Editing a nanobody against a gammaproteobacterial peptidase

The target is a peptidase from Gammaproteobacteria, possibly a single domain of it: MFKGWRYVYFTALWLAVAGQAAAHDLSHDEALKLHKKGKILSSQTFIDHALERHPKARLLELELEKKHHRYIYEVELLTVHGQVRELKFDASSGELLEDEEDD

The starting nanobody, numbered sequentially rather than by an antibody scheme: QVQLVESGGGLVQPGGSLRLSCAASGITGDIRRMGWYRQAPGKQRELVARSYIDGVIKYADSVKGRFTISRDNDKSTVYLQMNSLKPEDTAVYYCNIKVATGGPFFVRSSWGQGTQVTVSS

Structure prediction before any mutation:
């Protein structure tokens, strides 16, 4: 009575549903394409803005997300005080949305 | 393409210890960040521990001094050593990694399916 195909089917179904998340991260190449099309500002724009708010901080990582119909740049910094900050920007307008300790 | 498999969860008494493992496969870039998050029923997912490639480590205040994040690069595996476990540590624990996708800091996230940890008498 043990056909392994049935168990594989259940597992595959769950994985397929999980792969359609409402928000997803974009690759560096996708970000460059969006910038060339004029859909978003350059990643350097947001790095510069983040470092202006947190002088002498060190860049840890950069991530571009698509949520609904918006592109969000997330910039993570290590401040001189040892705090990790996460800044979020609207990638199209340049507007700062959040500047919080990254918990 | 990237797949994360958590293991090591289970039922343990208060004061006990568990070691969670997260085995990664399908990675094509540097892992720039690795972390453990947890979610108790009815609550939002919260950070437990996070480690960056440059050596920065962050722990949630509630676990600091009790939990230790580590990695084995040869095995592409992330660990969470959990000591002095308390009932409030009961949750599903999720592994998360961020992998470089171009440029030196640009990343993409991957998540595991989670492993249950239950701390009860």
């Amino acid at each position: 009575m043990f056909k392994g195909w049935r168990y594989v089917y259940f597992t595959a179904l769950w994985l397929a549903v999980a792969g359609q998340a409402a928000a997803h991260d974009l690759s560096h190449d996708e970000a460059l394409k969006l910038h060339k099309k004029g859909k978003i500002l350059s990643s350097q724009t947001f790095i510069d803005h983040a470092l202006e708010r947190h002088p002498k901080a060190r860049l840890l990582e950069l991530e571009l997300e698509k949520k609904h119909h918006r592109y969000i740049y997330e910039v993570e910094l290590l401040t001189v005080h040892g705090q990790v900050r996460e800044l979020k920007f609207d990638a199209s307008s340049g507007e700062l949305l959040e500047d919080e300790e990254d918990d | 393409q990237v797949q994360l498999v958590e293991s090591g969860g289970g039922l343990v008494q208060p004061g006990g210890s568990l070691r969670l493992s997260c085995a990664a496969s399908g990675i094509t870039g540097d892992i720039r960040r690795m972390g453990w998050y947890r979610q108790a029923p009815g609550k939002q997912r919260e950070l437990v521990a996070r480690s960056y490639i440059d050596g920065v480590i962050k722990y949630a205040d509630s676990v600091k001094g009790r939990f230790t994040i580590s990695r084995d690069n040869d095995k592409s595996t992330v660990y969470l050593q959990m000591n002095s476990l308390k009932p409030e540590d009961t949750a599903v624990y999720y592994c998360n990694i961020k992998v470089a996708t171009g440029g030196p800091f640009f990343v993409r996230s991957s998540w595991g399916q989670g492993t249950q940890v239950t701390v009860s008498s």

All structures and outcomes here are computed predictions that no experiment has verified.

With the starting design as our template, what does Y52F+F106G do? In the binder's CDR2, Y52 rests on target L60 and hydrogen-bonds to E76, while F106 in CDR3 nestles among target S27, H28, A31, L62, L64 and Y73.

Prediction: The pair is computed to be strongly unfavorable, and no reliable complex emerges. Losing the F106 ring is a plausible cause, though this round cannot separate the edits.

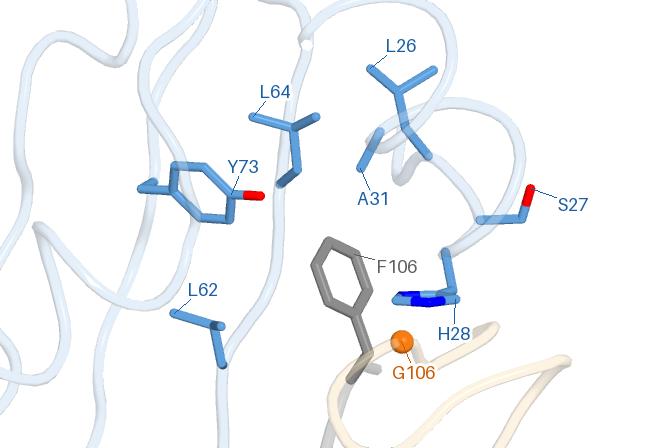
F106G near target H28, L62 and Y73, with the old side chain gray, the new one orange and target residues blue. The close-ups each come from a single predicted structure, whose polar contacts are dashed; the discussion ignores those that don't recur across predictions.

What about G103Q+R108K, both in CDR3? The backbone of binder G103 hydrogen-bonds to target H28, and binder R108 lies against target D25.

Prediction: This combination is computed to be favorable and becomes the template. Q103 leans on target H28, while K108 spreads along target D25, L26 and S27. Broader contact may explain the gain, but neither edit can be credited alone.

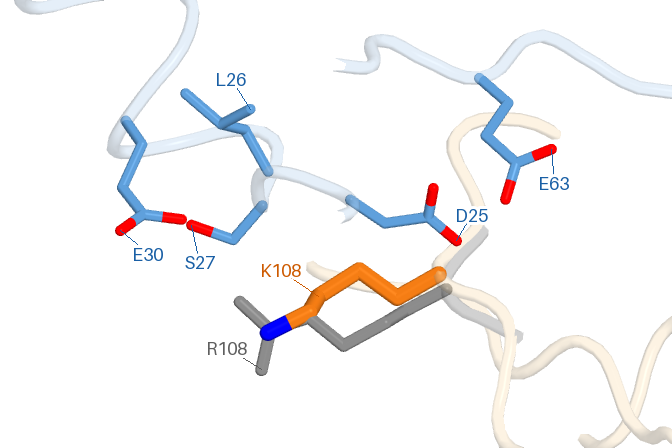
R108K beside target D25, L26 and S27.

Binder D54, in CDR2, forms a salt bridge with target R58. How does D54W fare?

Prediction: It is computed to be highly unfavorable. The tryptophan reaches target L60, but the bridge disappears, and binder Y52 and K98 lose their packing against target L60 and E61, respectively. Bulk seems a poor substitute for the charge pair.

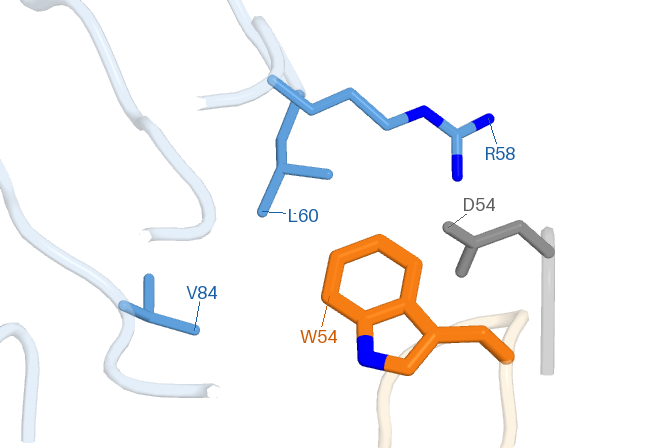
D54W with target R58, L60 and V84.

What happens with Y52G, at the binder tyrosine that touches target L60 and hydrogen-bonds to E76?

Prediction: The edit is computed to be roughly neutral, so the template stays. Glycine makes no lasting contact with the target, and binder K98 stops packing against target E61. The contacts do not explain why these losses cost so little.

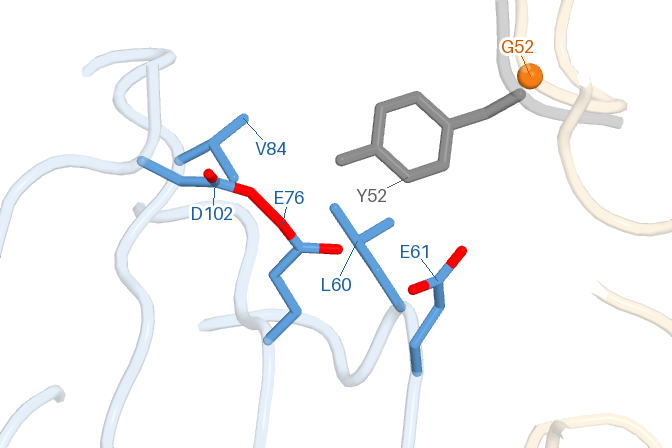
Y52G near target L60, E61 and E76.

In CDR3, Q103 touches target H28, while V107 lies against target E61 and E63 and shares a backbone hydrogen bond with L62. What would you expect from Q103F+V107A?

Prediction: Together they are computed to be very unfavorable, leaving the binder's placement uncertain. Alanine may support the backbone pairing less well, or phenylalanine may fit poorly beside target H28.

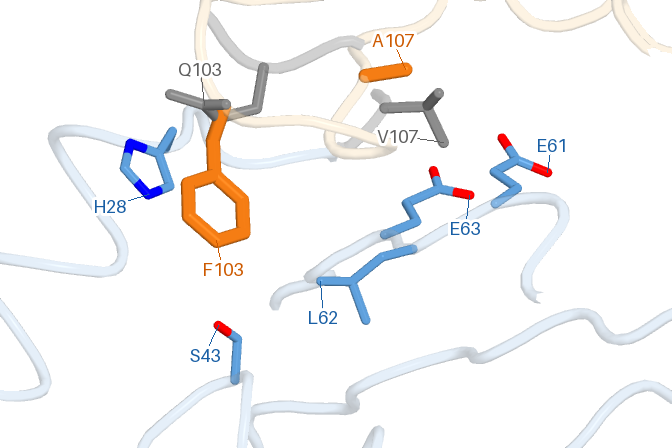
Q103F+V107A with target H28, E61, L62 and E63.

And F106T, where the binder's ring meets target S27, H28, A31, L62, L64 and Y73?

Prediction: This single edit is computed to be strongly unfavorable, with no dependable bound arrangement. Threonine is probably too small and polar to fill this largely hydrophobic pocket.

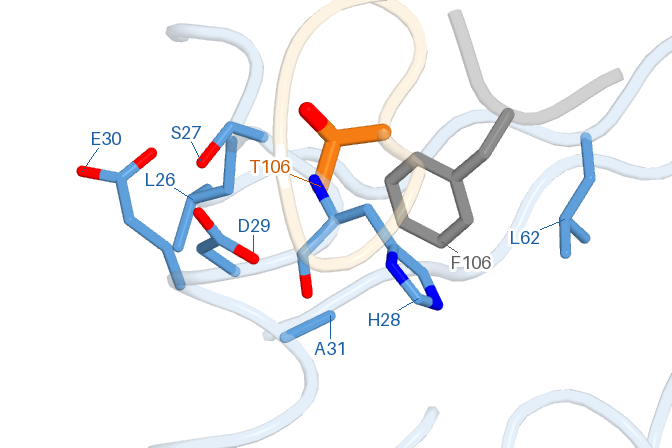
F106T laid onto the template's pose, near target H28, A31 and L62.

Binder K98, in CDR3, presses against target E61 and forms salt bridges with both E61 and E63. Which way does K98H go?

Prediction: The edit is computed to be favorable and joins the template. Histidine gives up the bridges but touches and hydrogen-bonds to target E61. Binder R33 and Y52 also settle against that glutamate, although binder S109 loses hydrogen bonds to target D25 and E63. A closer fit around E61 may outweigh the lost charge.

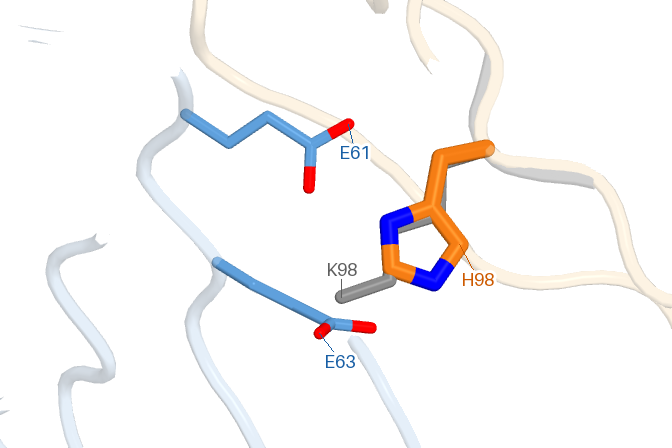
K98H beside target E61 and E63.

Binder Y52 now contacts target L60, E61 and E76, still hydrogen-bonding to the last. What does Y52F do on its own?

Prediction: It is computed to be favorable and is carried forward. The ring sits against target L60, E61 and V84. Binder R33 switches its salt bridge from target E76 to D102, binder K58 trades packing on target D103 for a hydrogen bond to the D102 backbone, and the backbone of binder S109 bonds to target E63. Perhaps the ring helps while the hydroxyl hinders, which would also explain why removing both with glycine changes little.

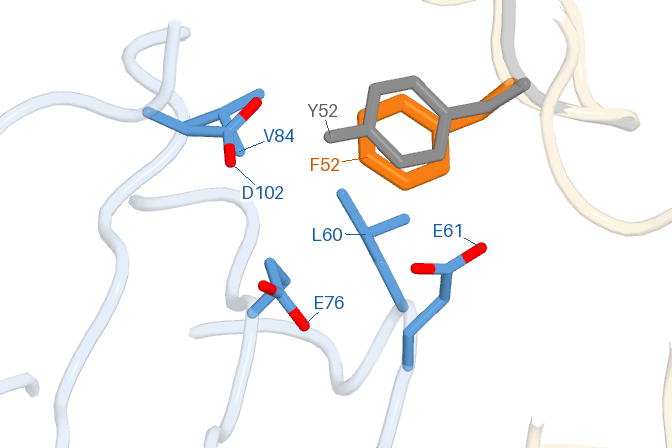
Y52F among target L60, E61, E76 and V84.

In CDR3, T101 hydrogen-bonds to the backbone of target H28. What follows from T101S?

Prediction: The effect is computed to be about neutral, and the template keeps threonine. Serine makes the same bond, suggesting that threonine's methyl group adds little.

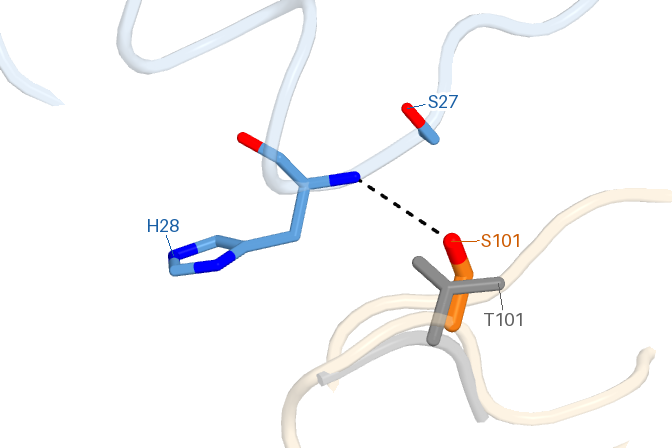
T101S next to target S27 and H28.

How about F52P+F106N? Binder F52 covers target L60, E61 and V84, and binder F106 still occupies the target pocket around H28, L62 and Y73.

Prediction: This round is computed to be highly unfavorable and yields no trustworthy complex. Asparagine likely shares threonine's shortcomings at binder position 106, and proline might distort CDR2, but their effects are not separated.

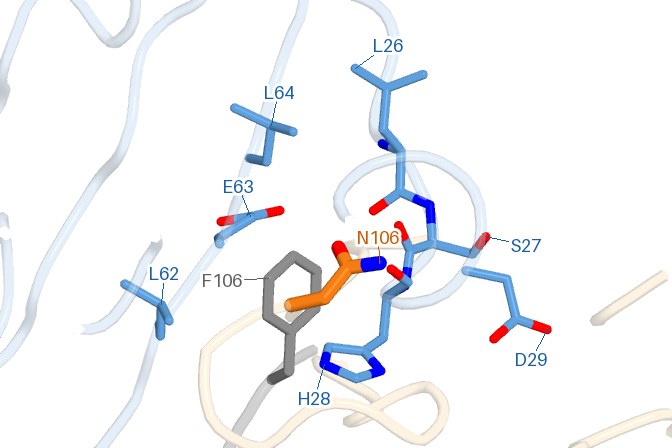
F106N laid onto the template's pose, near target H28, L62 and L64.

Binder K58, in CDR2, forms salt bridges with target E101 and D103 and hydrogen-bonds to the backbone of D102. What does K58L bring?

Prediction: Leucine is computed to be very unfavorable. It touches target V84 but lets go of the acidic tail, and binder S109 loses its backbone bond to target E63. New bridges from binder R33 and R50 to target E76 apparently cannot make up for the missing charge.

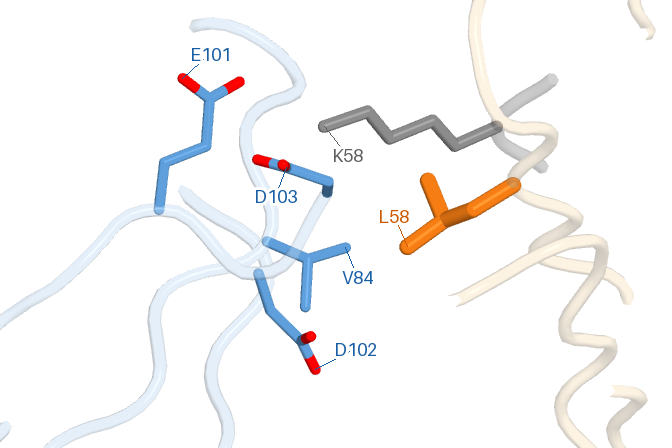
K58L with target V84, E101, D102 and D103.

Binder V107 pairs its backbone with target L62 and touches E61 and E63, while binder K108 runs along target D25, L26 and S27. Where does V107I+K108R lead?

Prediction: These edits are computed to be strongly unfavorable, and the binder cannot be placed with confidence. Since the starting design accommodates R108, crowding by isoleucine is a reasonable suspicion, though no variant isolates it.

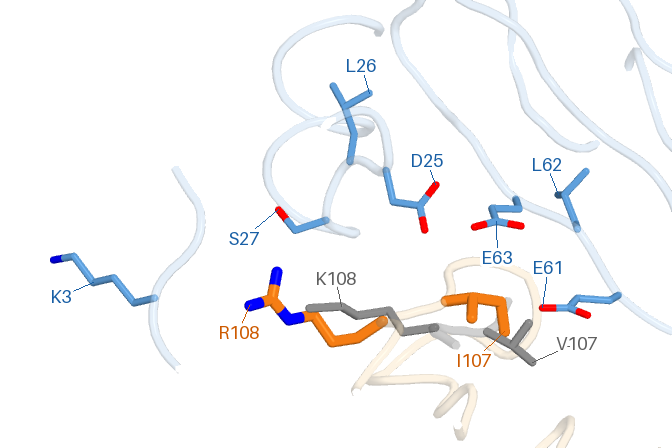
V107I+K108R near target D25, S27, E61 and E63.

What of F52L+F105S? Binder F52 rests on target L60, E61 and V84. In CDR3, F105 lies over target L59 and L60 and makes a backbone hydrogen bond with L62.

Prediction: The pair is computed to be highly unfavorable. L52 only grazes target L60 and V84, while S105 keeps the backbone bond and target L59 but loses L60. Binder R33 and V56 also slip off target E61 and L78, respectively. Thinner hydrophobic packing is the likely cost, with each edit's share unknown.

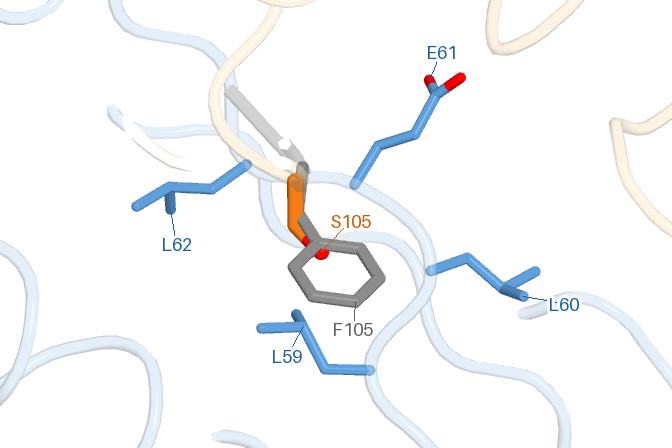
F105S beside target L59, L60 and L62.

Binder R50, in CDR2, touches target V84 and forms a salt bridge with D102. How does R50L compare?

Prediction: It is computed to be very unfavorable. Leucine scarcely reaches target D102, and binder K58, K108 and S109 lose contacts with target D102, L26 and E63, respectively. Binder R33 gains a bridge to target E76 and binder K58 meets target V84, but the lost charge pair probably matters more.

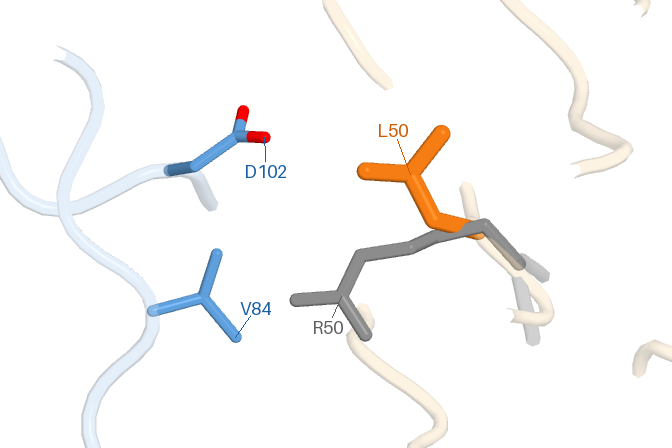
R50L with target V84 and D102.

And R50E, at that same arginine between target V84 and D102?

Prediction: This too is computed to be strongly unfavorable, now without a credible bound structure. Glutamate would face the target's acidic tail, so repulsion is a likely reason.

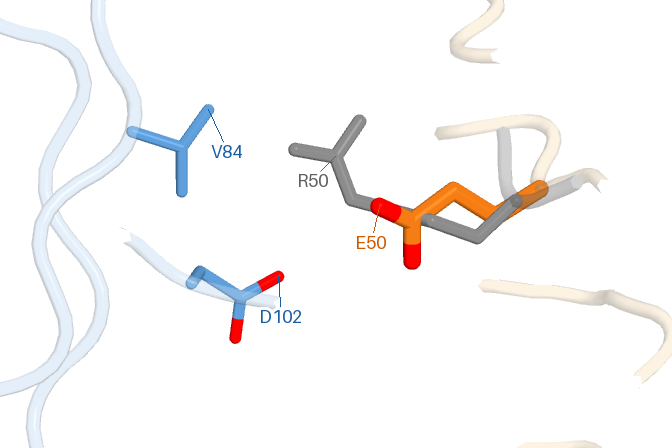
R50E laid onto the template's pose, beside target V84 and D102.

What does K58R do, where the binder's lysine engages target E101, D103 and the backbone of D102?

Prediction: The swap is computed to be essentially neutral, and lysine stays. Arginine preserves those interactions and adds packing against target E101, while binder F52 picks up target E76. Set beside K58L, this suggests that positive charge matters more than which residue carries it.

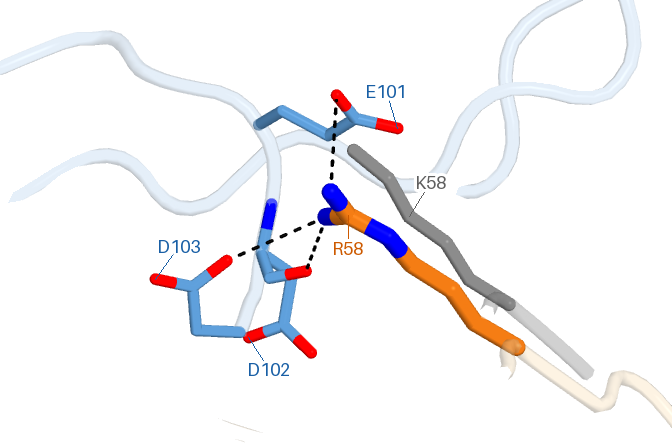
Binder K58R with target E101, D102 and D103.

The best design overall carries Y52F+K98H+G103Q+R108K. It is computed to be far more favorable than the start, with a confidently predicted interface.

Its sequence is: QVQLVESGGGLVQPGGSLRLSCAASGITGDIRRMGWYRQAPGKQRELVARSFIDGVIKYADSVKGRFTISRDNDKSTVYLQMNSLKPEDTAVYYCNIHVATGQPFFVKSSWGQGTQVTVSS

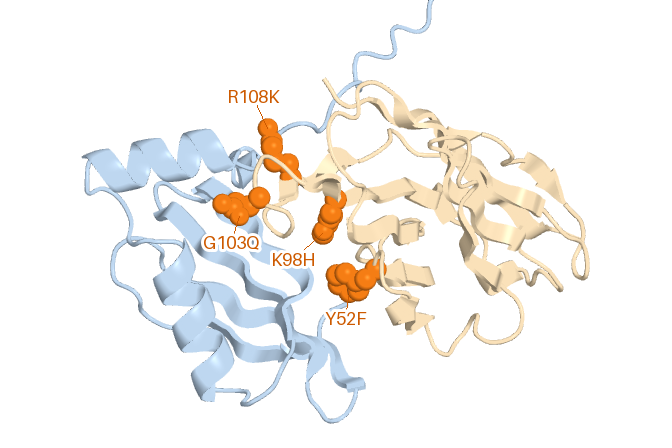
The whole final complex, with the target pale blue, the binder pale orange and the side chains that differ from the start as orange spheres.

So what does this target want from a binder? The predictions favor a CDR3 that pairs with the backbone of target L62 through F105 and V107, and sets a large aromatic side chain, F106, into the pocket around target H28, A31, L62, L64 and Y73. In the binder they also prefer histidine to lysine at 98, and Q103 with K108 as a pair, while either threonine or serine serves at 101.

In CDR2, they favor phenylalanine at 52 over target L60 and V84, an acidic D54 opposite target R58, and positive charges facing the target's E101 to D103 tail: arginine at binder position 50, and lysine or arginine at 58. They argue against making these charged positions hydrophobic, reversing the charge at 50 or shrinking F106. Changes to binder F105 and V107 also call for caution, although that evidence comes only from paired edits.